Scientist: The target is a DUF98 domain-containing protein from Shimazuella: MENFNQLHLNRIGNLIVQTTSSITKLIEILYEVQLKVEIINQQELSECPKLMKRYHKEQLEKPVLREICLVDDHSRRYIFAETLFYKENITNDISDELYGTDIPIGKILEKNKLEYYREILDYGIIQDSIIAKHLGLNDDDWLIYKVCSTRHQGENLFLICEYFPIDRLELSS

The starting minibinder is: MKVTKEEVEEMKREFEEAKDEFTPEDIELLGRLINYFDENIDNLTDEEVELAREFGEFLREMRREARQ

All structures and binding outcomes here are computed, not measured.

In binder helix 2, Asp26 touches target Ile12, and Leu33 meets target Leu26, Ile29 and Leu30. In helix 3, Phe55 rests on target Leu15. Do D26E, L33F and F55M improve predicted binding?

Colleague: No, they make it worse. Glu26 forms a salt bridge with target Arg11, while Phe33 and Met55 keep the same partners. The reshaped hydrophobic side chains may fit less well, but no change is isolated. The starting design remains our template.

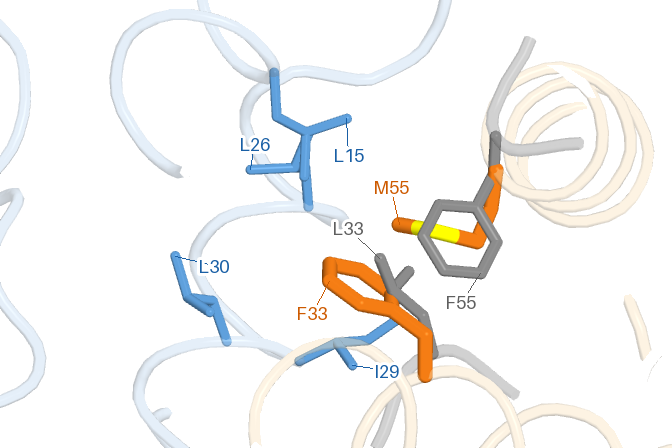
L33F and F55M beside target Leu15, Leu26, Ile29 and Leu30, with old side chains gray, new ones orange and target residues blue. Only one of the repeated predictions is pictured each time, with dashes for its possible hydrogen bonds; the description keeps to bonds found in a majority of the models.

Scientist: Binder Leu29, in helix 2, lies against target Ile12, Leu30 and Tyr31. With L29K, L33F and F55M, does predicted binding go down?

Colleague: Yes, it goes down. Lys29 trades target Leu30 for a salt bridge to Glu170. Phe33 reaches target Leu15, which Met55 now only grazes. Both variants share L33F and F55M, casting suspicion on that pair.

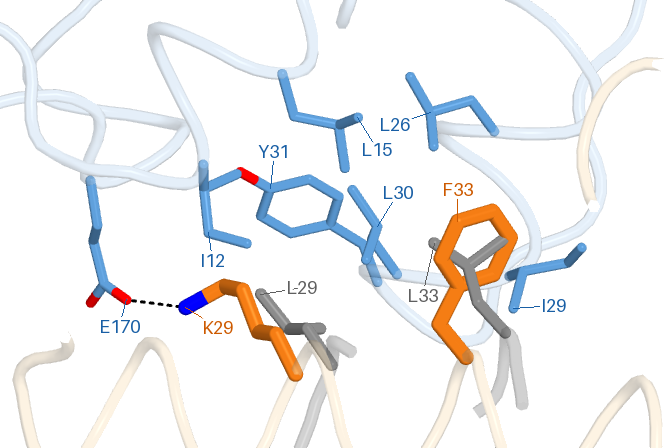
L29K and L33F with target Ile12, Leu15, Leu30, Tyr31 and Glu170.

Scientist: In binder helix 3, Glu48 and Glu65 pair with target Lys25 and Arg11, while Glu54 hydrogen-bonds to the backbones and side chains of target Thr20 and Ser21. Are E48N, E54W and E65Q deleterious?

Colleague: Yes, strongly so in the prediction. Both salt bridges vanish, and Trp54 lies on target Leu15, Gln18 and Thr19 without those hydrogen bonds. Added bulk probably cannot replace the polar contacts.

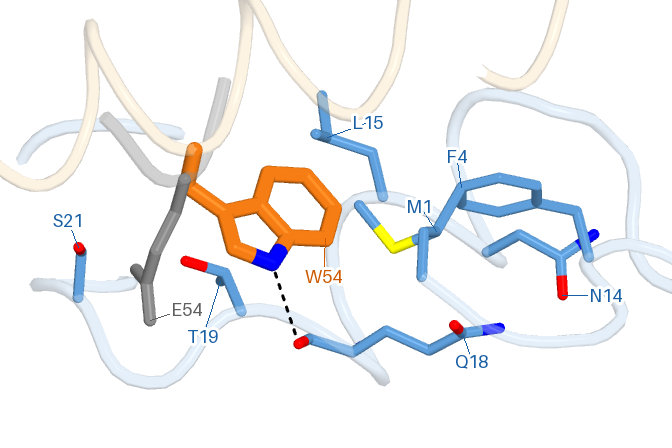
E54W near target Leu15, Gln18, Thr19 and Ser21.

Scientist: Binder Asn35, in helix 2, has no lasting target contact. Does N35R make the binder stick better?

Colleague: No, predicted binding stays roughly where it was. Arginine finds no steady partner either, which likely explains it. The template keeps Asn35.

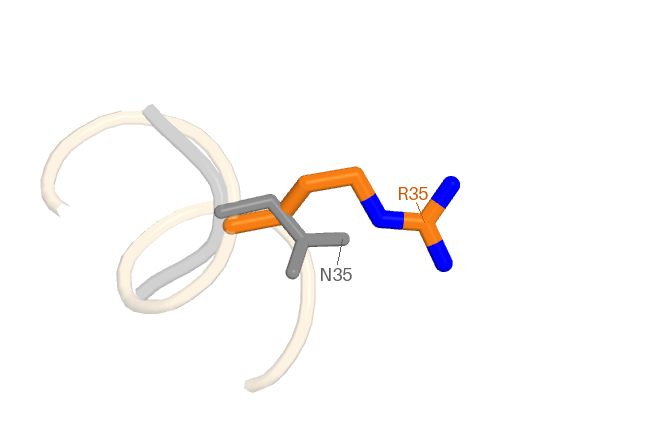
N35R, with no target residue close enough to draw.

Scientist: Binder Tyr36 touches target Ile29, loop residue Thr45 brushes target Glu110, and Leu51 in helix 3 meets target Leu26. Does binding fall with Y36D, T45Y and L51Y?

Colleague: Yes, predicted binding falls sharply, and no reliable pose emerges. A charge beside target Ile29 or crowding at binder position 51 could be responsible, but there are no contacts to judge by.

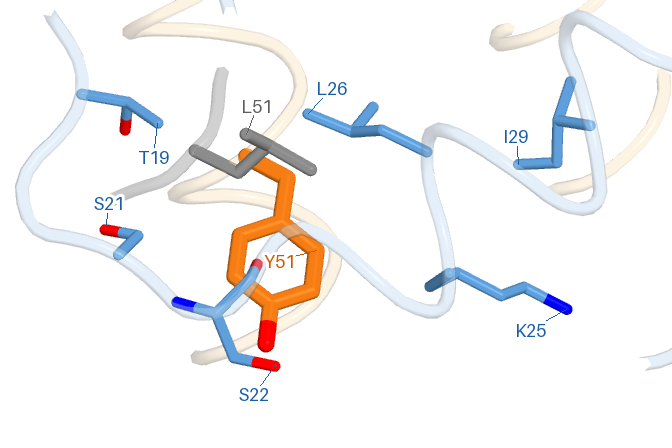
L51Y near target Ser21, Lys25, Leu26 and Ile29.

Scientist: Binder Glu47, in helix 3, touches target Ser22 near the like-charged Glu110. Is E47A deleterious together with E54F and E65I?

Colleague: Yes, it is predicted to be very deleterious. Ala47 loses contact, Ile65 cannot bridge to target Arg11, and Phe54 meets target Phe4, Leu15, Gln18 and Thr19 without hydrogen bonding. These losses seem to outweigh any relief from repulsion.

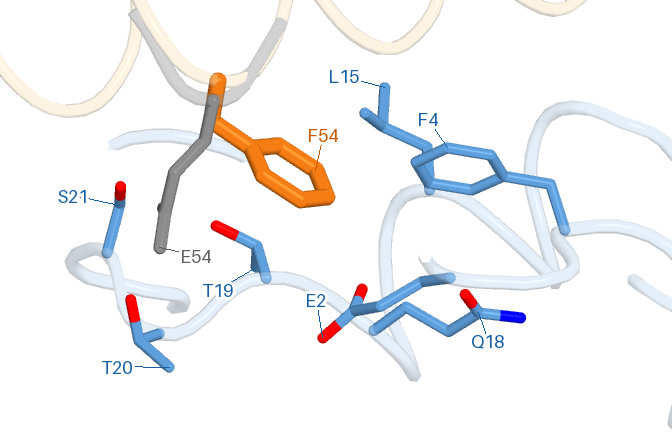
E54F among target Phe4, Leu15, Gln18, Thr19, Thr20 and Ser21.

Scientist: Do L29F, Y36W and E54F help? They enlarge two binder residues on the target's hydrophobic patch and replace the glutamate at its Thr20 loop.

Colleague: No, predicted binding is much worse, and the binder cannot be placed confidently. Losing Glu54 again is a plausible cause, though the larger rings may contribute.

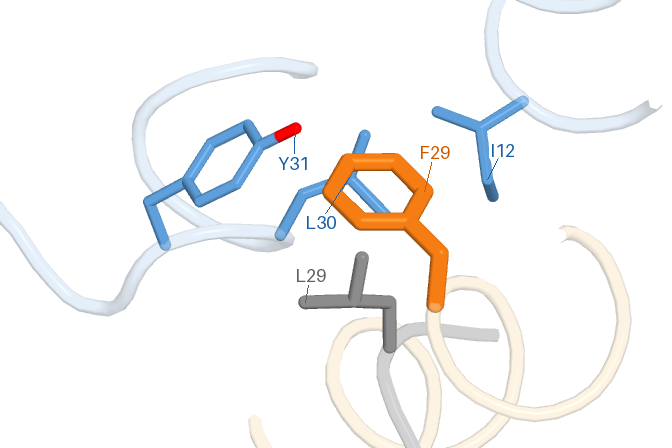
L29F laid onto the earlier pose, beside target Ile12, Leu30 and Tyr31.

Scientist: The binder's own Leu30, in helix 2, touches target Ile12. Does L30W lower binding?

Colleague: Yes, predicted binding drops. Trp30 spreads across target Arg11, Ile12 and Leu15, but binder Glu21 loses its bridge to Arg11, and binder Leu29 leaves target Tyr31. The ring probably displaces its neighbours.

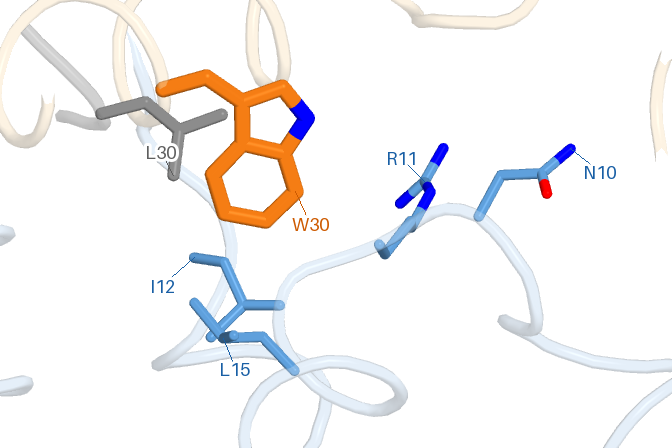
L30W beside target Arg11, Ile12 and Leu15.

Scientist: Is L33I deleterious, where binder Leu33 nestles among target Leu26, Ile29 and Leu30?

Colleague: Yes, according to the prediction. Ile33 keeps those partners, but binder Leu29 loses target Tyr31 and binder Phe58 loses target Asn14. Branching nearer the backbone may alter how the helices sit.

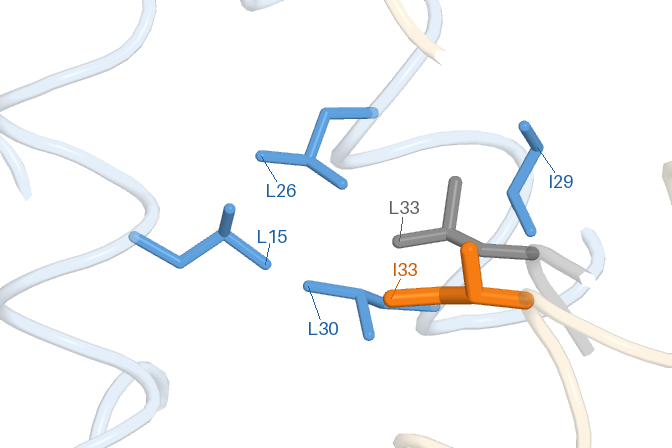
L33I against target Leu15, Leu26, Ile29 and Leu30.

Scientist: Binder Arg32, in helix 2, pairs with target Glu32 and hydrogen-bonds to the backbone of target Leu30. Does R32A strengthen binding?

Colleague: No, it greatly weakens predicted binding. Ala32 loses both interactions and merely skims target Ile29 and Glu32. As a lone change, this suggests that the arginine is an anchor.

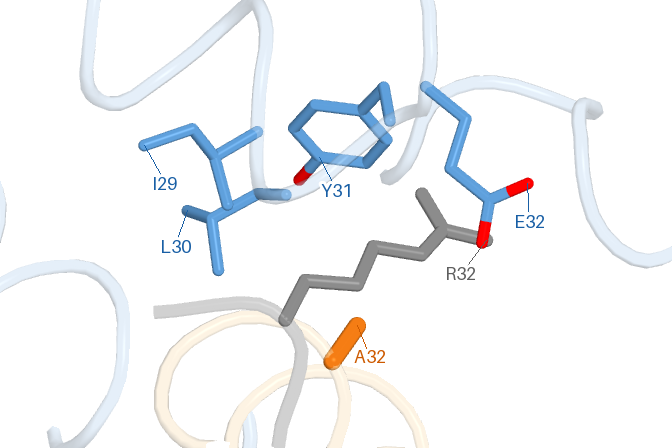
R32A near target Ile29, Leu30, Tyr31 and Glu32.

Scientist: Binder Asp26 rests on target Ile12. With D26E alone, does binding go down?

Colleague: No, predicted binding goes up, and this becomes the template. Glu26 forms a salt bridge with target Arg11 and hydrogen-bonds to its backbone, while binder Glu21 gives up its own bridge. The extra methylene likely supplies the reach. The first variant's loss therefore points to L33F, F55M or both.

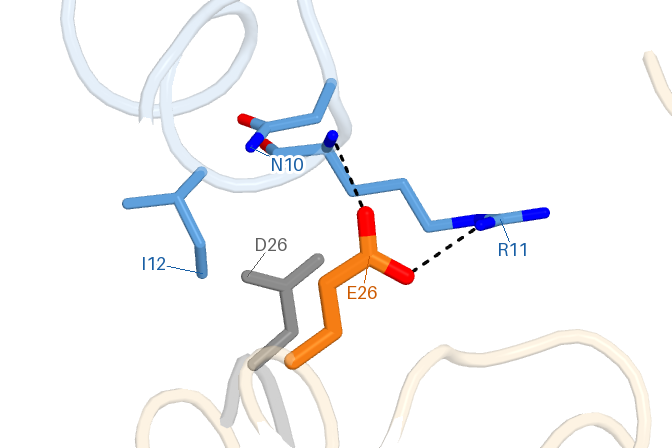
D26E beside target Asn10, Arg11 and Ile12.

Scientist: Binder Phe22, in a loop, touches target Arg11, while Leu29 and Leu33 cover the hydrophobic patch. Are F22W, L29K and L33M deleterious?

Colleague: No, they are predicted to be advantageous, and all three join the template. Each keeps its partners, and binder Glu25 now touches the like-charged target Glu170, so the contacts do not explain the gain. A broader ring or flexible methionine might fit better, but none can be credited alone.

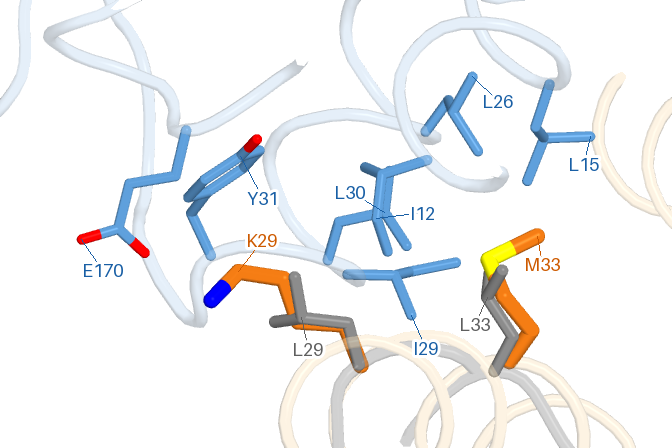
L29K and L33M with target Ile12, Leu26, Ile29, Leu30 and Tyr31.

Scientist: In binder helix 3, Leu51 meets target Lys25 and Leu26, Glu54 holds the target's Thr20 loop, and Phe58 covers target Arg11, Asn14 and Leu15. Do L51S, E54M and F58L improve binding?

Colleague: No, predicted binding is far worse. Ser51 hydrogen-bonds to target Ser21, but Met54 only rests on target Gln18 and Thr19, and Leu58 keeps just Leu15. Binder Glu48 also loses target Lys25. Lost packing and polar bonds probably both matter.

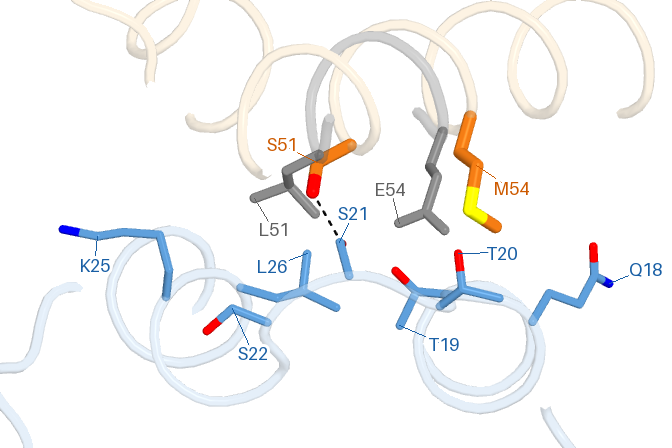
E54M and L51S near target Gln18, Thr19, Ser21, Lys25 and Leu26.

Scientist: Does binding decline with F58W alone, at that site over target Arg11, Asn14 and Leu15?

Colleague: Yes, steeply in the prediction. The binder adopts another pose, where Trp58 has no stable contact. The site may be too tight for the larger ring.

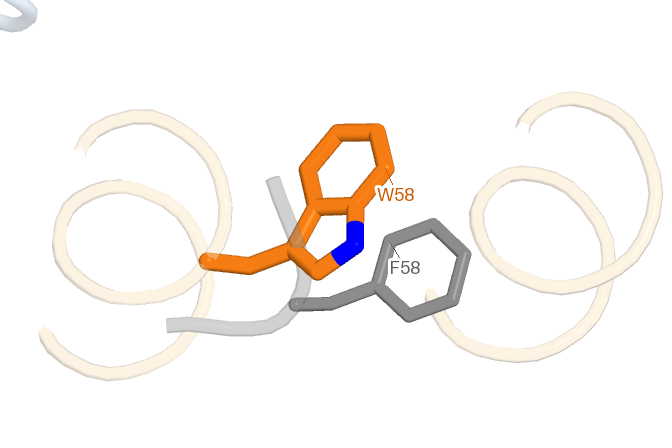
F58W with the old binder laid onto the new pose and no target residue near enough to draw.

Scientist: Binder Glu25 sits against target Glu170, while binder Glu26 and Met62 both contact target Arg11. Are E25Y, E26R and M62E harmful?

Colleague: Yes, they harm predicted binding. In an altered pose, Glu62 bridges to target Arg11, but Tyr25 and Arg26 find no steady partners. Repulsion between binder Arg26 and target Arg11 is a reasonable guess.

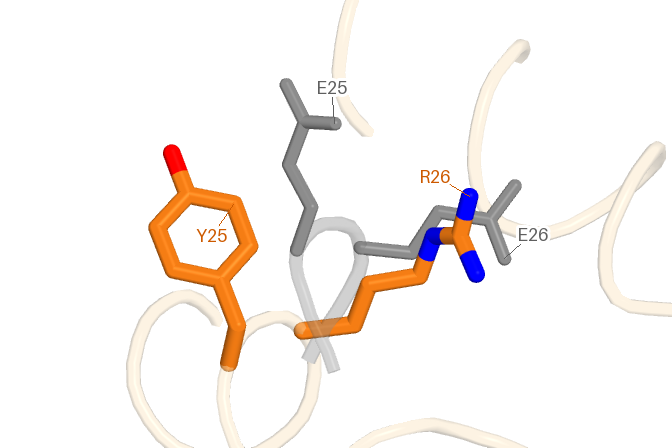
E26R and E25Y with the old binder laid onto the new pose and no target residue in drawing range.

Scientist: Binder Glu26, Glu48 and Glu54 engage target Arg11, Lys25 and the Thr20 loop, respectively. Do E26H, E48Y and E54K tighten binding?

Colleague: No, predicted binding is much weaker. The pose changes, and none of the new residues holds the target. Removing three carboxylates likely undoes the polar match.

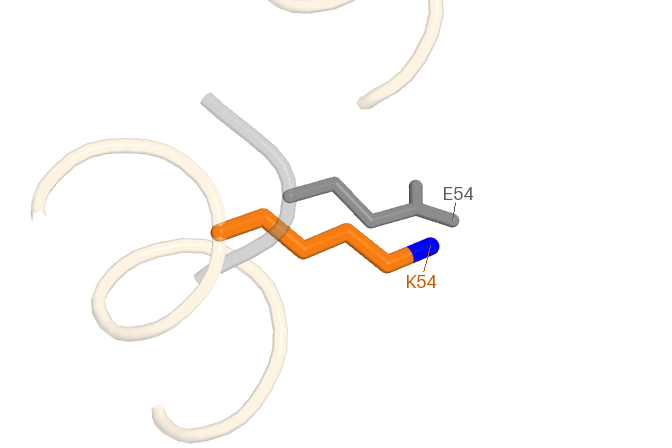
E54K with the old binder laid onto the new pose and no target residue close enough to show.

Scientist: Binder Trp22 and Glu26 contact target Arg11, and Lys29 lies along target Ile12, Leu30 and Tyr31. Does binding drop with W22F, E26D and K29L?

Colleague: Yes, predicted binding drops greatly. Phe22 and Leu29 keep the same partners, but Asp26 scarcely reaches target Arg11. That lost bridge probably contributes, and Met33 alone does not preserve the gain.

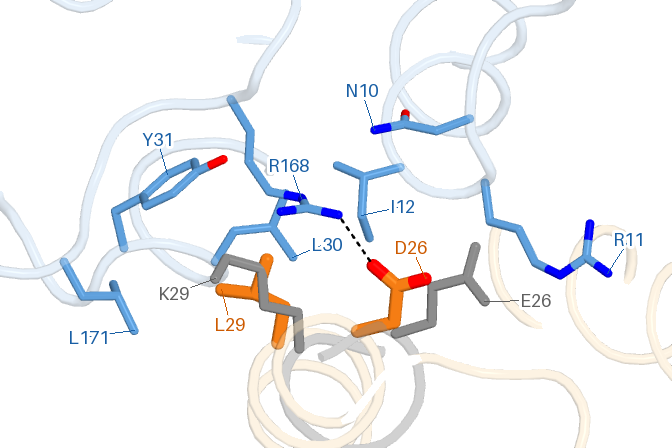
K29L and E26D with target Arg11, Ile12, Leu30 and Tyr31.

Scientist: In binder helix 3, Glu50 pairs with target Arg118, while Phe55 and Phe58 share target Leu15. Are E50Q, F55E and F58Y deleterious?

Colleague: Yes, severely in the prediction. Gln50 swaps its bridge for contact with target Ser21, and Glu55 hardly meets Leu15. Tyr58 touches target Asn14 and hydrogen-bonds to the Arg11 backbone but leaves Leu15. Stripping hydrophobic cover from that leucine may be costly.

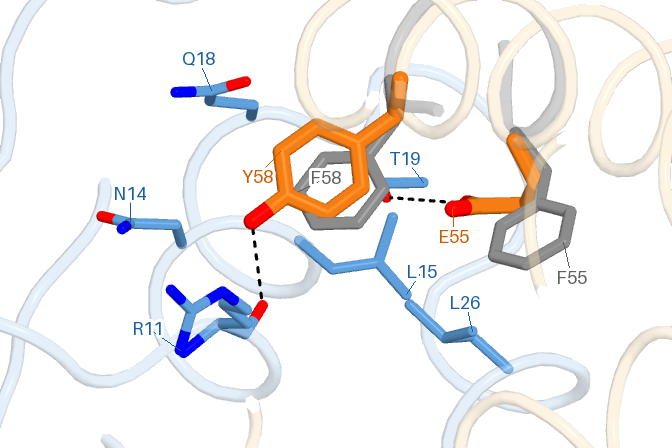
F58Y and F55E near target Arg11, Asn14 and Leu15.

Scientist: Which design is best overall?

Colleague: The template carrying F22W, D26E, L29K and L33M, predicted to bind far better than the start: MKVTKEEVEEMKREFEEAKDEWTPEEIEKLGRMINYFDENIDNLTDEEVELAREFGEFLREMRREARQ

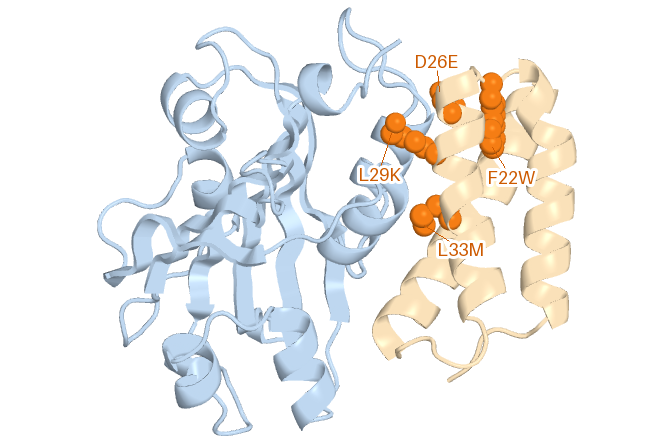
The final complex, with the target pale blue, the binder pale orange and side chains that differ from the start as orange spheres.

Scientist: What does this target want from a binder?

Colleague: The predictions favor hydrophobic packing flanked by polar anchors. Single changes support binder Glu26 at target Arg11, binder Arg32 at target Glu32, and binder Phe58 over target Leu15. Binder Glu54 also looks important at target Thr20 and Ser21, though it is never changed alone.

For packing, they favor the binder's combination of Trp22, Lys29, Leu30, Met33, Tyr36, Leu51 and Phe55. They disfavor tryptophan at binder positions 30 and 58 and isoleucine at 33. With less certainty, they also argue against positive charge at 26, acids at 36 and 55, and any substitute for Glu54 that gives up its hydrogen bonds.